The starting design is a 75-residue minibinder that lays its first helix, a loop and its third helix against a mostly helical target, an HPt domain-containing protein from unclassified Limnobacter.

Target sequence: MDLSNLSTEIDLETTLDRLCGDPALLLEILDMFLDEFLSEHDSLVSRVQAGDYAGVASKAHYFKGAAQNLGLERFHPGVKQLEQAAKEGDASSCIHTLDSLHDVARYILALRKSMQAA

Starting design: PRSRRRFLRRRLRVLARFLANLLRYLLFGDDDDDDEDLDFDEVVRIAKEHPEKVGDLPKRFFERILNLEDELRRD

In silico complex, binder last:
Amino acid sequence: MDLSNLSTEIDLETTLDRLCGDPALLLEILDMFLDEFLSEHDSLVSRVQAGDYAGVASKAHYFKGAAQNLGLERFHPGVKQLEQAAKEGDASSCIHTLDSLHDVARYILALRKSMQAA
Amino acid sequence: PRSRRRFLRRRLRVLARFLANLLRYLLFGDDDDDDEDLDFDEVVRIAKEHPEKVGDLPKRFFERILNLEDELRRD
């Protein structure tokens, strides 16, 4: 199983080592992560608009841990940034960061779909 | 079947470790200094008491673990 197209988004060496060299398991976990984040994106934007920064920070903390375990090298710094912006109550930074994270998640999903179509 | 059993056991251990690490992070904060030295069953028990701190991913990991345990029992 060739994971090389994910190398810009995932620290493949470290993450595969955590998963004992099981690429199918890595992809299963990645797909579950993407499904969950993309399903919650609009809700997170709504929480920022409603001033529920504690709720956004809590969800950012959750996705930060999941991204760290998957070695998502671009997604993880973005969600760390979101958590900090939410703790500061900075709505415009939260929205900007959520848009960027949405783009990263959709890019990774597109890579996944291209692997499944091949 | 011994090759399949070894494969399933390895996957079970990896998933359980991955879930335990994620749950410890979610329950006990963002820094490693707050980690407790708890076994898997204790971490899962605490996670069930705090569903607001856990999302769908740990629940899906737990379901996957239960399915692997069922497969191992059949073998």

In helix 1, binder V14, L15 and F18 cover a nonpolar patch around target L19, L25 and I29, while L22, Y25 and L26 follow the target from H61 to A66. Binder L57 and P58 in the loop and F61 in helix 3 gather around target M32 and Y62. Binder R11, R60 and R64 form salt bridges with target D22, D35 and E28, respectively.

All structures and outcomes here are computed predictions of the interface, not measurements. Each design modifies the incumbent, the best design so far, and is compared with it.

What happens with R to K at position 60 and F to E at position 61, both in helix 3?

Result: The design ranks worse and cannot be placed reliably. Binder R60 paired with target D35, and F61 covered target I29 and M32. Lysine keeps the charge, whereas glutamate brings a charge to a greasy surface, making it the likelier culprit.

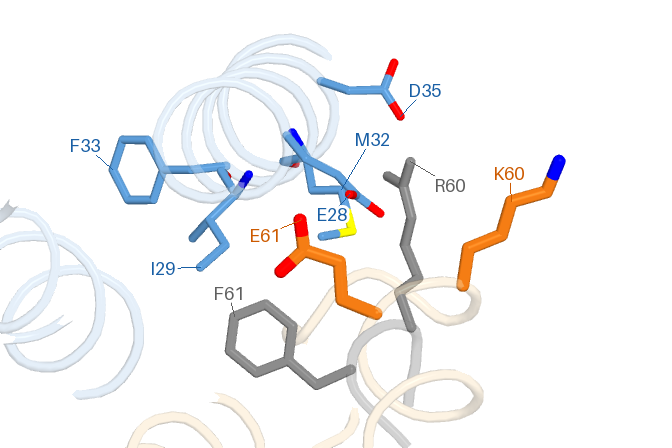
Positions 60 and 61 (R to K, F to E), overlaid on the earlier pose near target I29, M32 and D35, with old side chains gray, new ones orange and target residues blue. Only one of the repeated predictions is pictured each time, with dashes for its possible hydrogen bonds; the text goes by what most predictions agree on, which may be fewer bonds.

How does the binder fare with F to Y at position 18, P to R at position 58 and R to V at position 60?

Result: Predicted binding is reduced, and the pose is uncertain. Binder F18 lay against target L19, I29 and N69, where an added hydroxyl may fit poorly. Losing the proline against target Y62 or the salt bridge to target D35 could also be responsible.

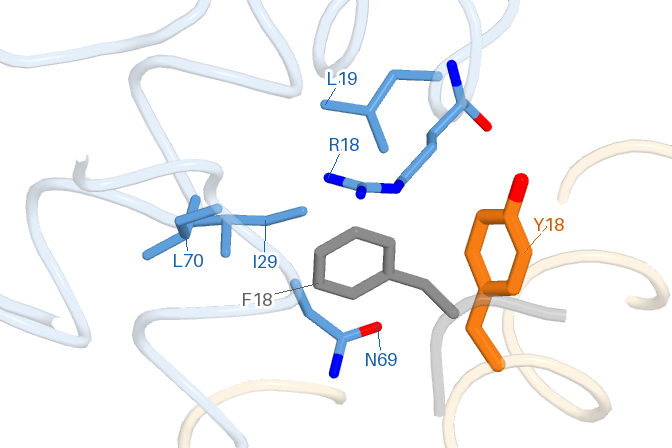
F to Y at position 18, overlaid on the earlier pose near target L19, I29 and N69.

What does D to P at loop position 56 do?

Result: It is predicted to be neutral. Binder D56 hydrogen-bonded to target E36 through its backbone while holding a like charge nearby. Proline removes both the repulsion and the backbone NH, a possible trade-off that the unreliable pose cannot confirm.

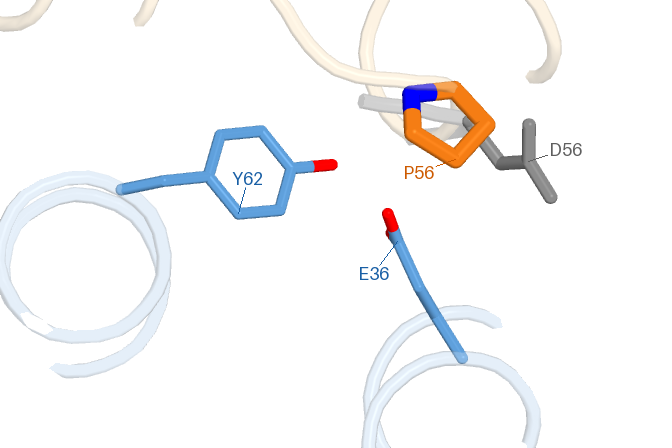
D to P at position 56, beside target E36 and Y62.

What follows from R to Q at position 17 and L to S at position 26, in helix 1?

Result: Predicted binding is essentially unchanged. Binder R17 hydrogen-bonded to the backbone of target R18, and L26 touched target Y62. Neither side chain seems indispensable here, though the new arrangement is uncertain.

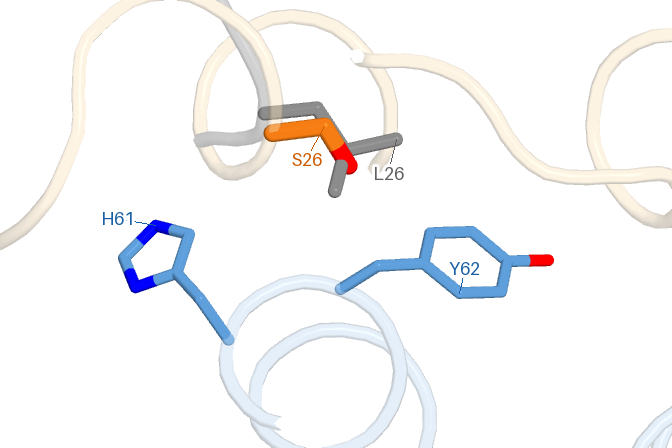
L to S at position 26, beside target H61 and Y62.

What is the effect of N to R at position 21, in helix 1?

Result: This substitution is expected to enhance affinity, and the design becomes the incumbent. The asparagine only grazed target N69, whereas the longer arginine lies against it and forms a hydrogen bond. That reach apparently outweighs the nearby positive charge of target R18.

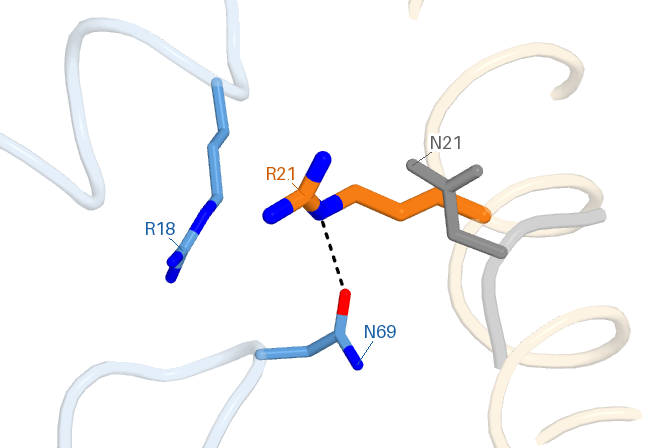
N to R at position 21, beside target R18 and N69.

How does L to V at the neighbouring position 22 compare?

Result: It ranks worse, with no dependable pose. Binder L22 rested on target G65 and A66, small residues that leave room for a partner's side chain. Valine may be too short to reach them, and its branching suits a helix less well.

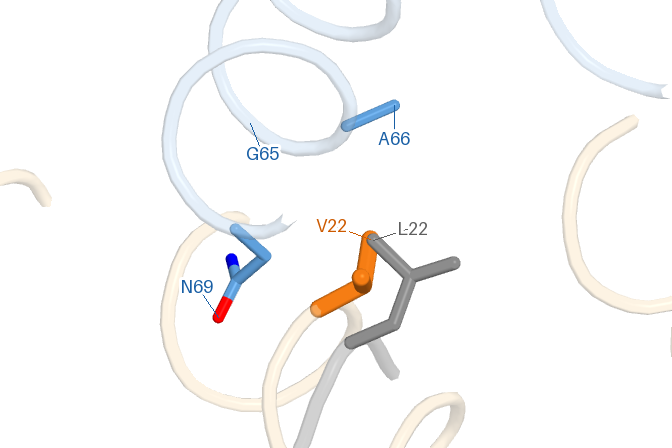
L to V at position 22, beside target G65, A66 and N69.

What about Y to W at position 25 with G to R at loop position 55?

Result: The pair is predicted to be deleterious. Binder Y25 covered target K64 and G65, while G55 only skimmed target E36 and Y62. Both replacements add bulk, but without a trustworthy pose the contacts cannot explain the loss.

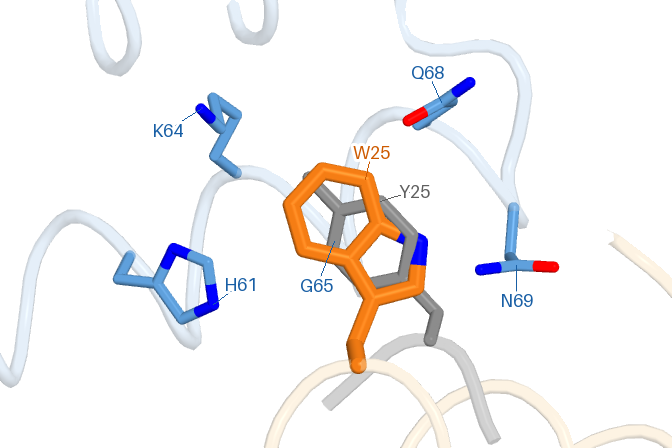
Y to W at position 25, beside target H61, K64, G65 and Q68.

And Y to W at position 25 with L to M at loop position 57?

Result: Predicted binding is improved, and both substitutions are carried forward. The broader ring of binder W25 adds target H61 and Q68 to its contacts, hydrogen-bonding to Q68. Flexible M57 keeps the leucine's contacts and also reaches target F33. Together they seem to outweigh the lost links from binder R21 to target N69 (the hydrogen bond) and binder F61 to target M32.

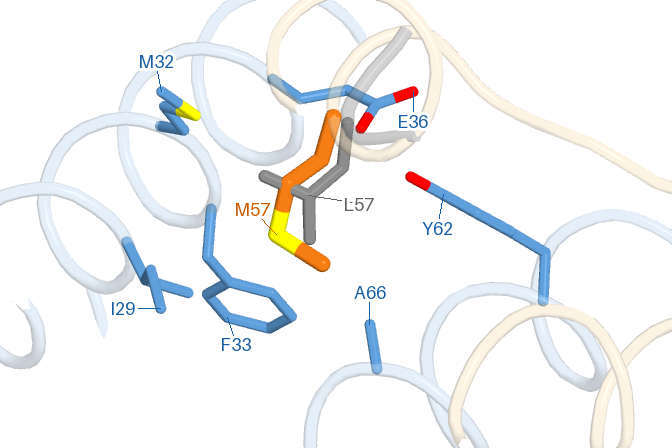
L to M at position 57, beside target M32, F33, E36 and Y62.

What comes of L to Q at both positions 22 and 26?

Result: The design ranks worse. Binder Q22, replacing a leucine that now leaned on target N69, hydrogen-bonds to that residue and to the backbone of target Y62 and A66. Binder Q26 touches target Y62 as leucine did, and binder F18 loses contact with target R18. A polar group at 26 may be costly, but the contacts do not settle it.

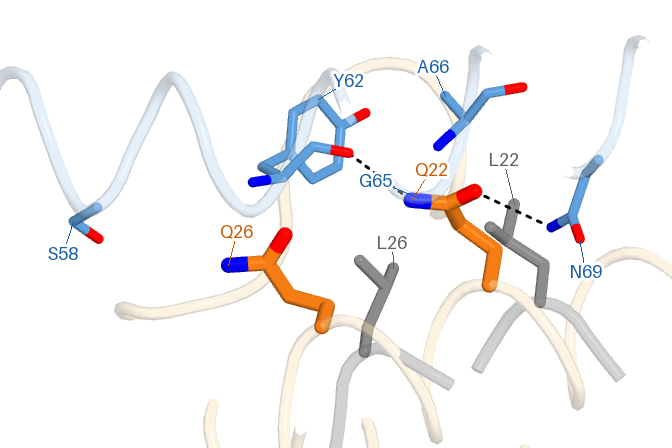
L to Q at positions 22 and 26, beside target Y62, G65, A66 and N69.

How do M to F at position 57 and R to K at position 64 perform?

Result: They are expected to reduce affinity, and the pose is unresolved. A rigid ring may not fit where binder M57 met target M32 and F33. In helix 3, lysine may also replace binder R64 imperfectly against target E28.

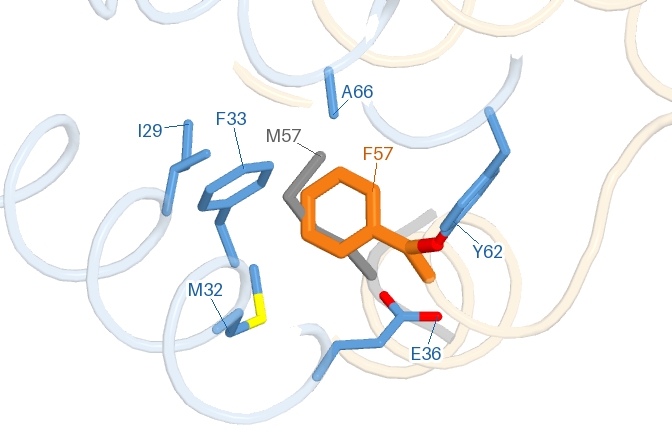
M to F at position 57, beside target M32, F33 and Y62.

What if R to K at position 64 comes with P to M at position 58?

Result: Predicted binding is reduced. Binder K64 keeps the salt bridge to target E28 but loses arginine's broader contact with it. Binder M58 still touches target Y62, though it lacks proline's ability to stiffen the loop. Either could matter.

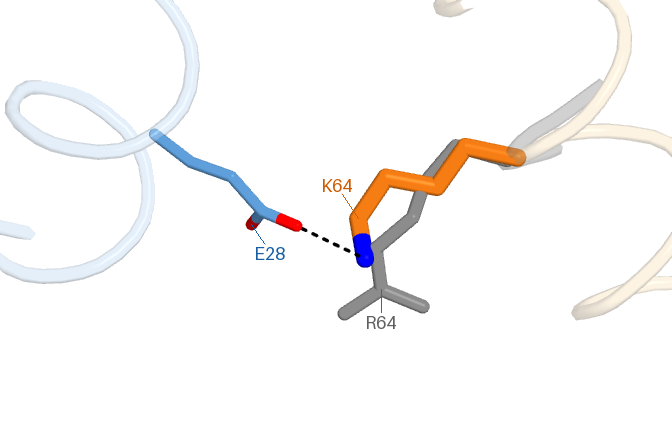
R to K at position 64, beside target E28.

What happens with V to G at position 14 and G to R at position 55?

Result: The design ranks better and becomes the incumbent. Binder G14 only brushes target L19, C20 and L25, which valine covered, and R55 makes no lasting target contact. Binder R11, R13 and L15 gain contacts with target D22, C20 and I29, respectively, although some others disappear, including the backbone bond from binder D56 to target E36. Helix 1 may settle differently without the valine, but neither substitution is tested alone.

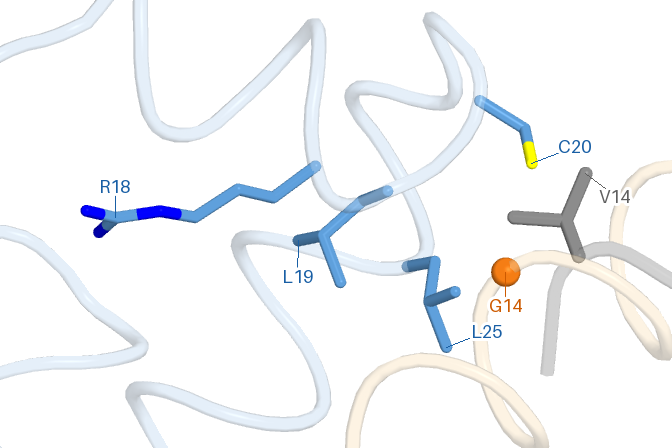
V to G at position 14, beside target L19, C20 and L25.

What do L to D at position 26 and R to I at position 60 do?

Result: Predicted binding is greatly reduced, with no reliable placement. Aspartate puts a charge where binder L26 met the ring of target Y62, which may be costly. Binder R60 only grazes target M32 in the incumbent, so its contacts explain little.

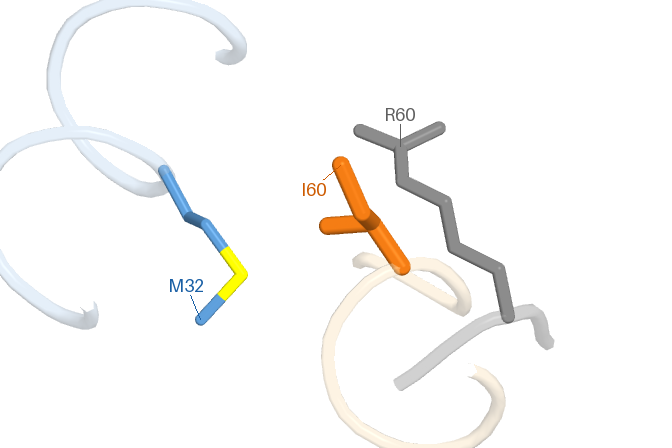
R to I at position 60, beside target M32.

How does L to F at position 26 fare with D to V at position 56?

Result: The design ranks far worse. Binder F26 and V56 both keep contact with target Y62, but valine gives up the aspartate's current hydrogen bond to target S58 and salt bridge to target K59. That loss, or crowding by the ring at 26, could contribute.

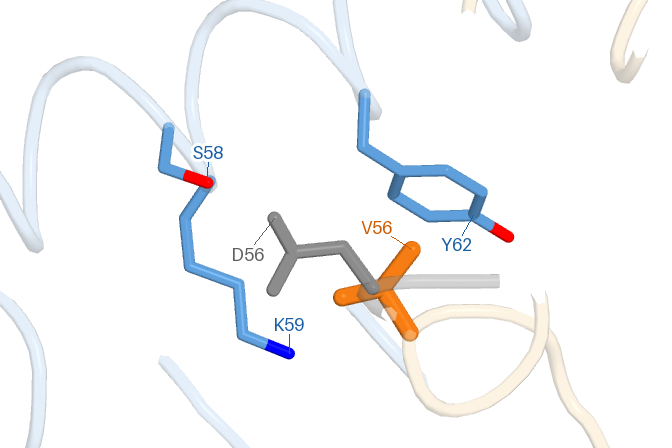
D to V at position 56, beside target S58, K59 and Y62.

What does D to P at position 56 do in this incumbent?

Result: Predicted binding is about unchanged, and the aspartate stays. Binder P56 also gives up those side-chain bonds, but touches target Y62 and makes a backbone hydrogen bond with target K59. The salt bridge thus seems replaceable, which casts some suspicion on F26 in the previous design.

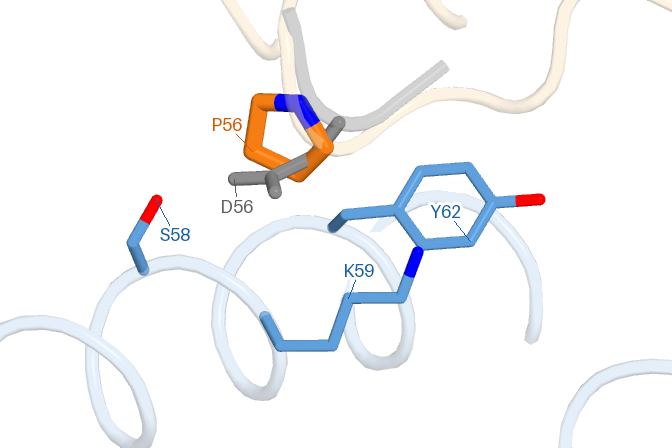
D to P at position 56, beside target S58, K59 and Y62.

What follows from R to Q at position 11 and D to L at loop position 35?

Result: The pair is predicted to be strongly deleterious, and the pose is uncertain. Binder R11 lay along target L25 and formed a salt bridge with target D22, which neutral glutamine cannot do. Binder D35 had no persistent target contact, so position 11 is the likelier cause.

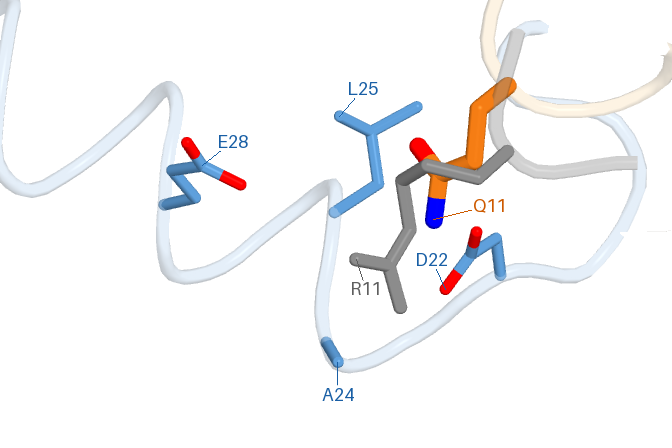
R to Q at position 11, overlaid on the earlier pose near target D22, A24 and L25.

How does the binder respond to L to Q at position 22, D to V at position 31 and D to P at position 33?

Result: Predicted binding is improved, and all three are kept. Binder Q22 preserves leucine's contacts with target Y62, G65 and A66 while hydrogen-bonding to the backbone of Y62 and A66. In the loop, binder V31 grazes target Q68 where aspartate made no steady contact, and P33 trades a hydrogen bond to Q68 for close contact with it and target R18. Target R18 also gains a salt bridge from binder D34 and a backbone hydrogen bond from binder R21, which no longer bonds to target N69. The credit cannot be divided among the substitutions.

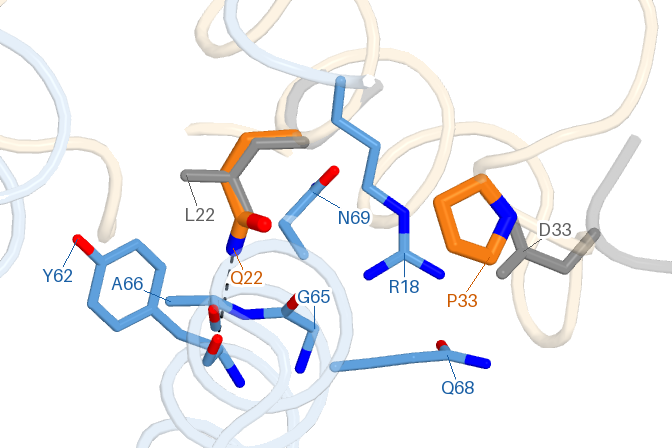
L to Q at position 22 and D to P at position 33, beside target R18, Y62, A66 and Q68.

This design is the best overall, ranking far better than the start, with a confidently predicted interface. It carries G14, R21, Q22, W25, V31, P33, R55 and M57.

Final design: PRSRRRFLRRRLRGLARFLARQLRWLLFGDVDPDDEDLDFDEVVRIAKEHPEKVRDMPKRFFERILNLEDELRRD

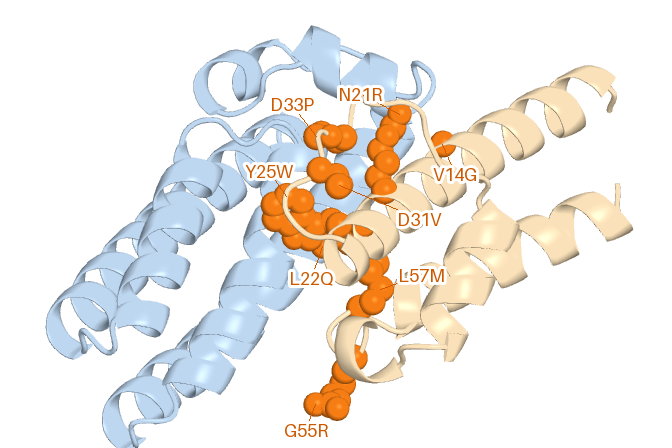
The whole final complex, with the target pale blue, the binder pale orange and side chains that differ from the start as orange spheres.

The predictions favor a nonpolar centre, with binder L15 and F18 over target L19, L25 and I29, and F61 against target M32. Along the target's H61 to N69 stretch, they favor a long arginine at binder position 21 and, in the right combinations, glutamine at 22 and tryptophan at 25. Leucine at 26 and proline at 58 cover target Y62. Around the edges, binder arginines at 11, 60 and 64 pair with target D22, D35 and E28, while binder aspartates at 30, 34 and 56 meet target K64, R18 and K59, though proline serves about equally at 56.

The predictions disfavor valine at binder position 22. Less certainly, since these came with other substitutions, they argue against negative charge at 26 or 61, aromatic rings at 26 or 57, and replacing R11, R60 or R64. Context matters, as Q22, W25 and R55 each appear in both a better-ranked and a worse-ranked design.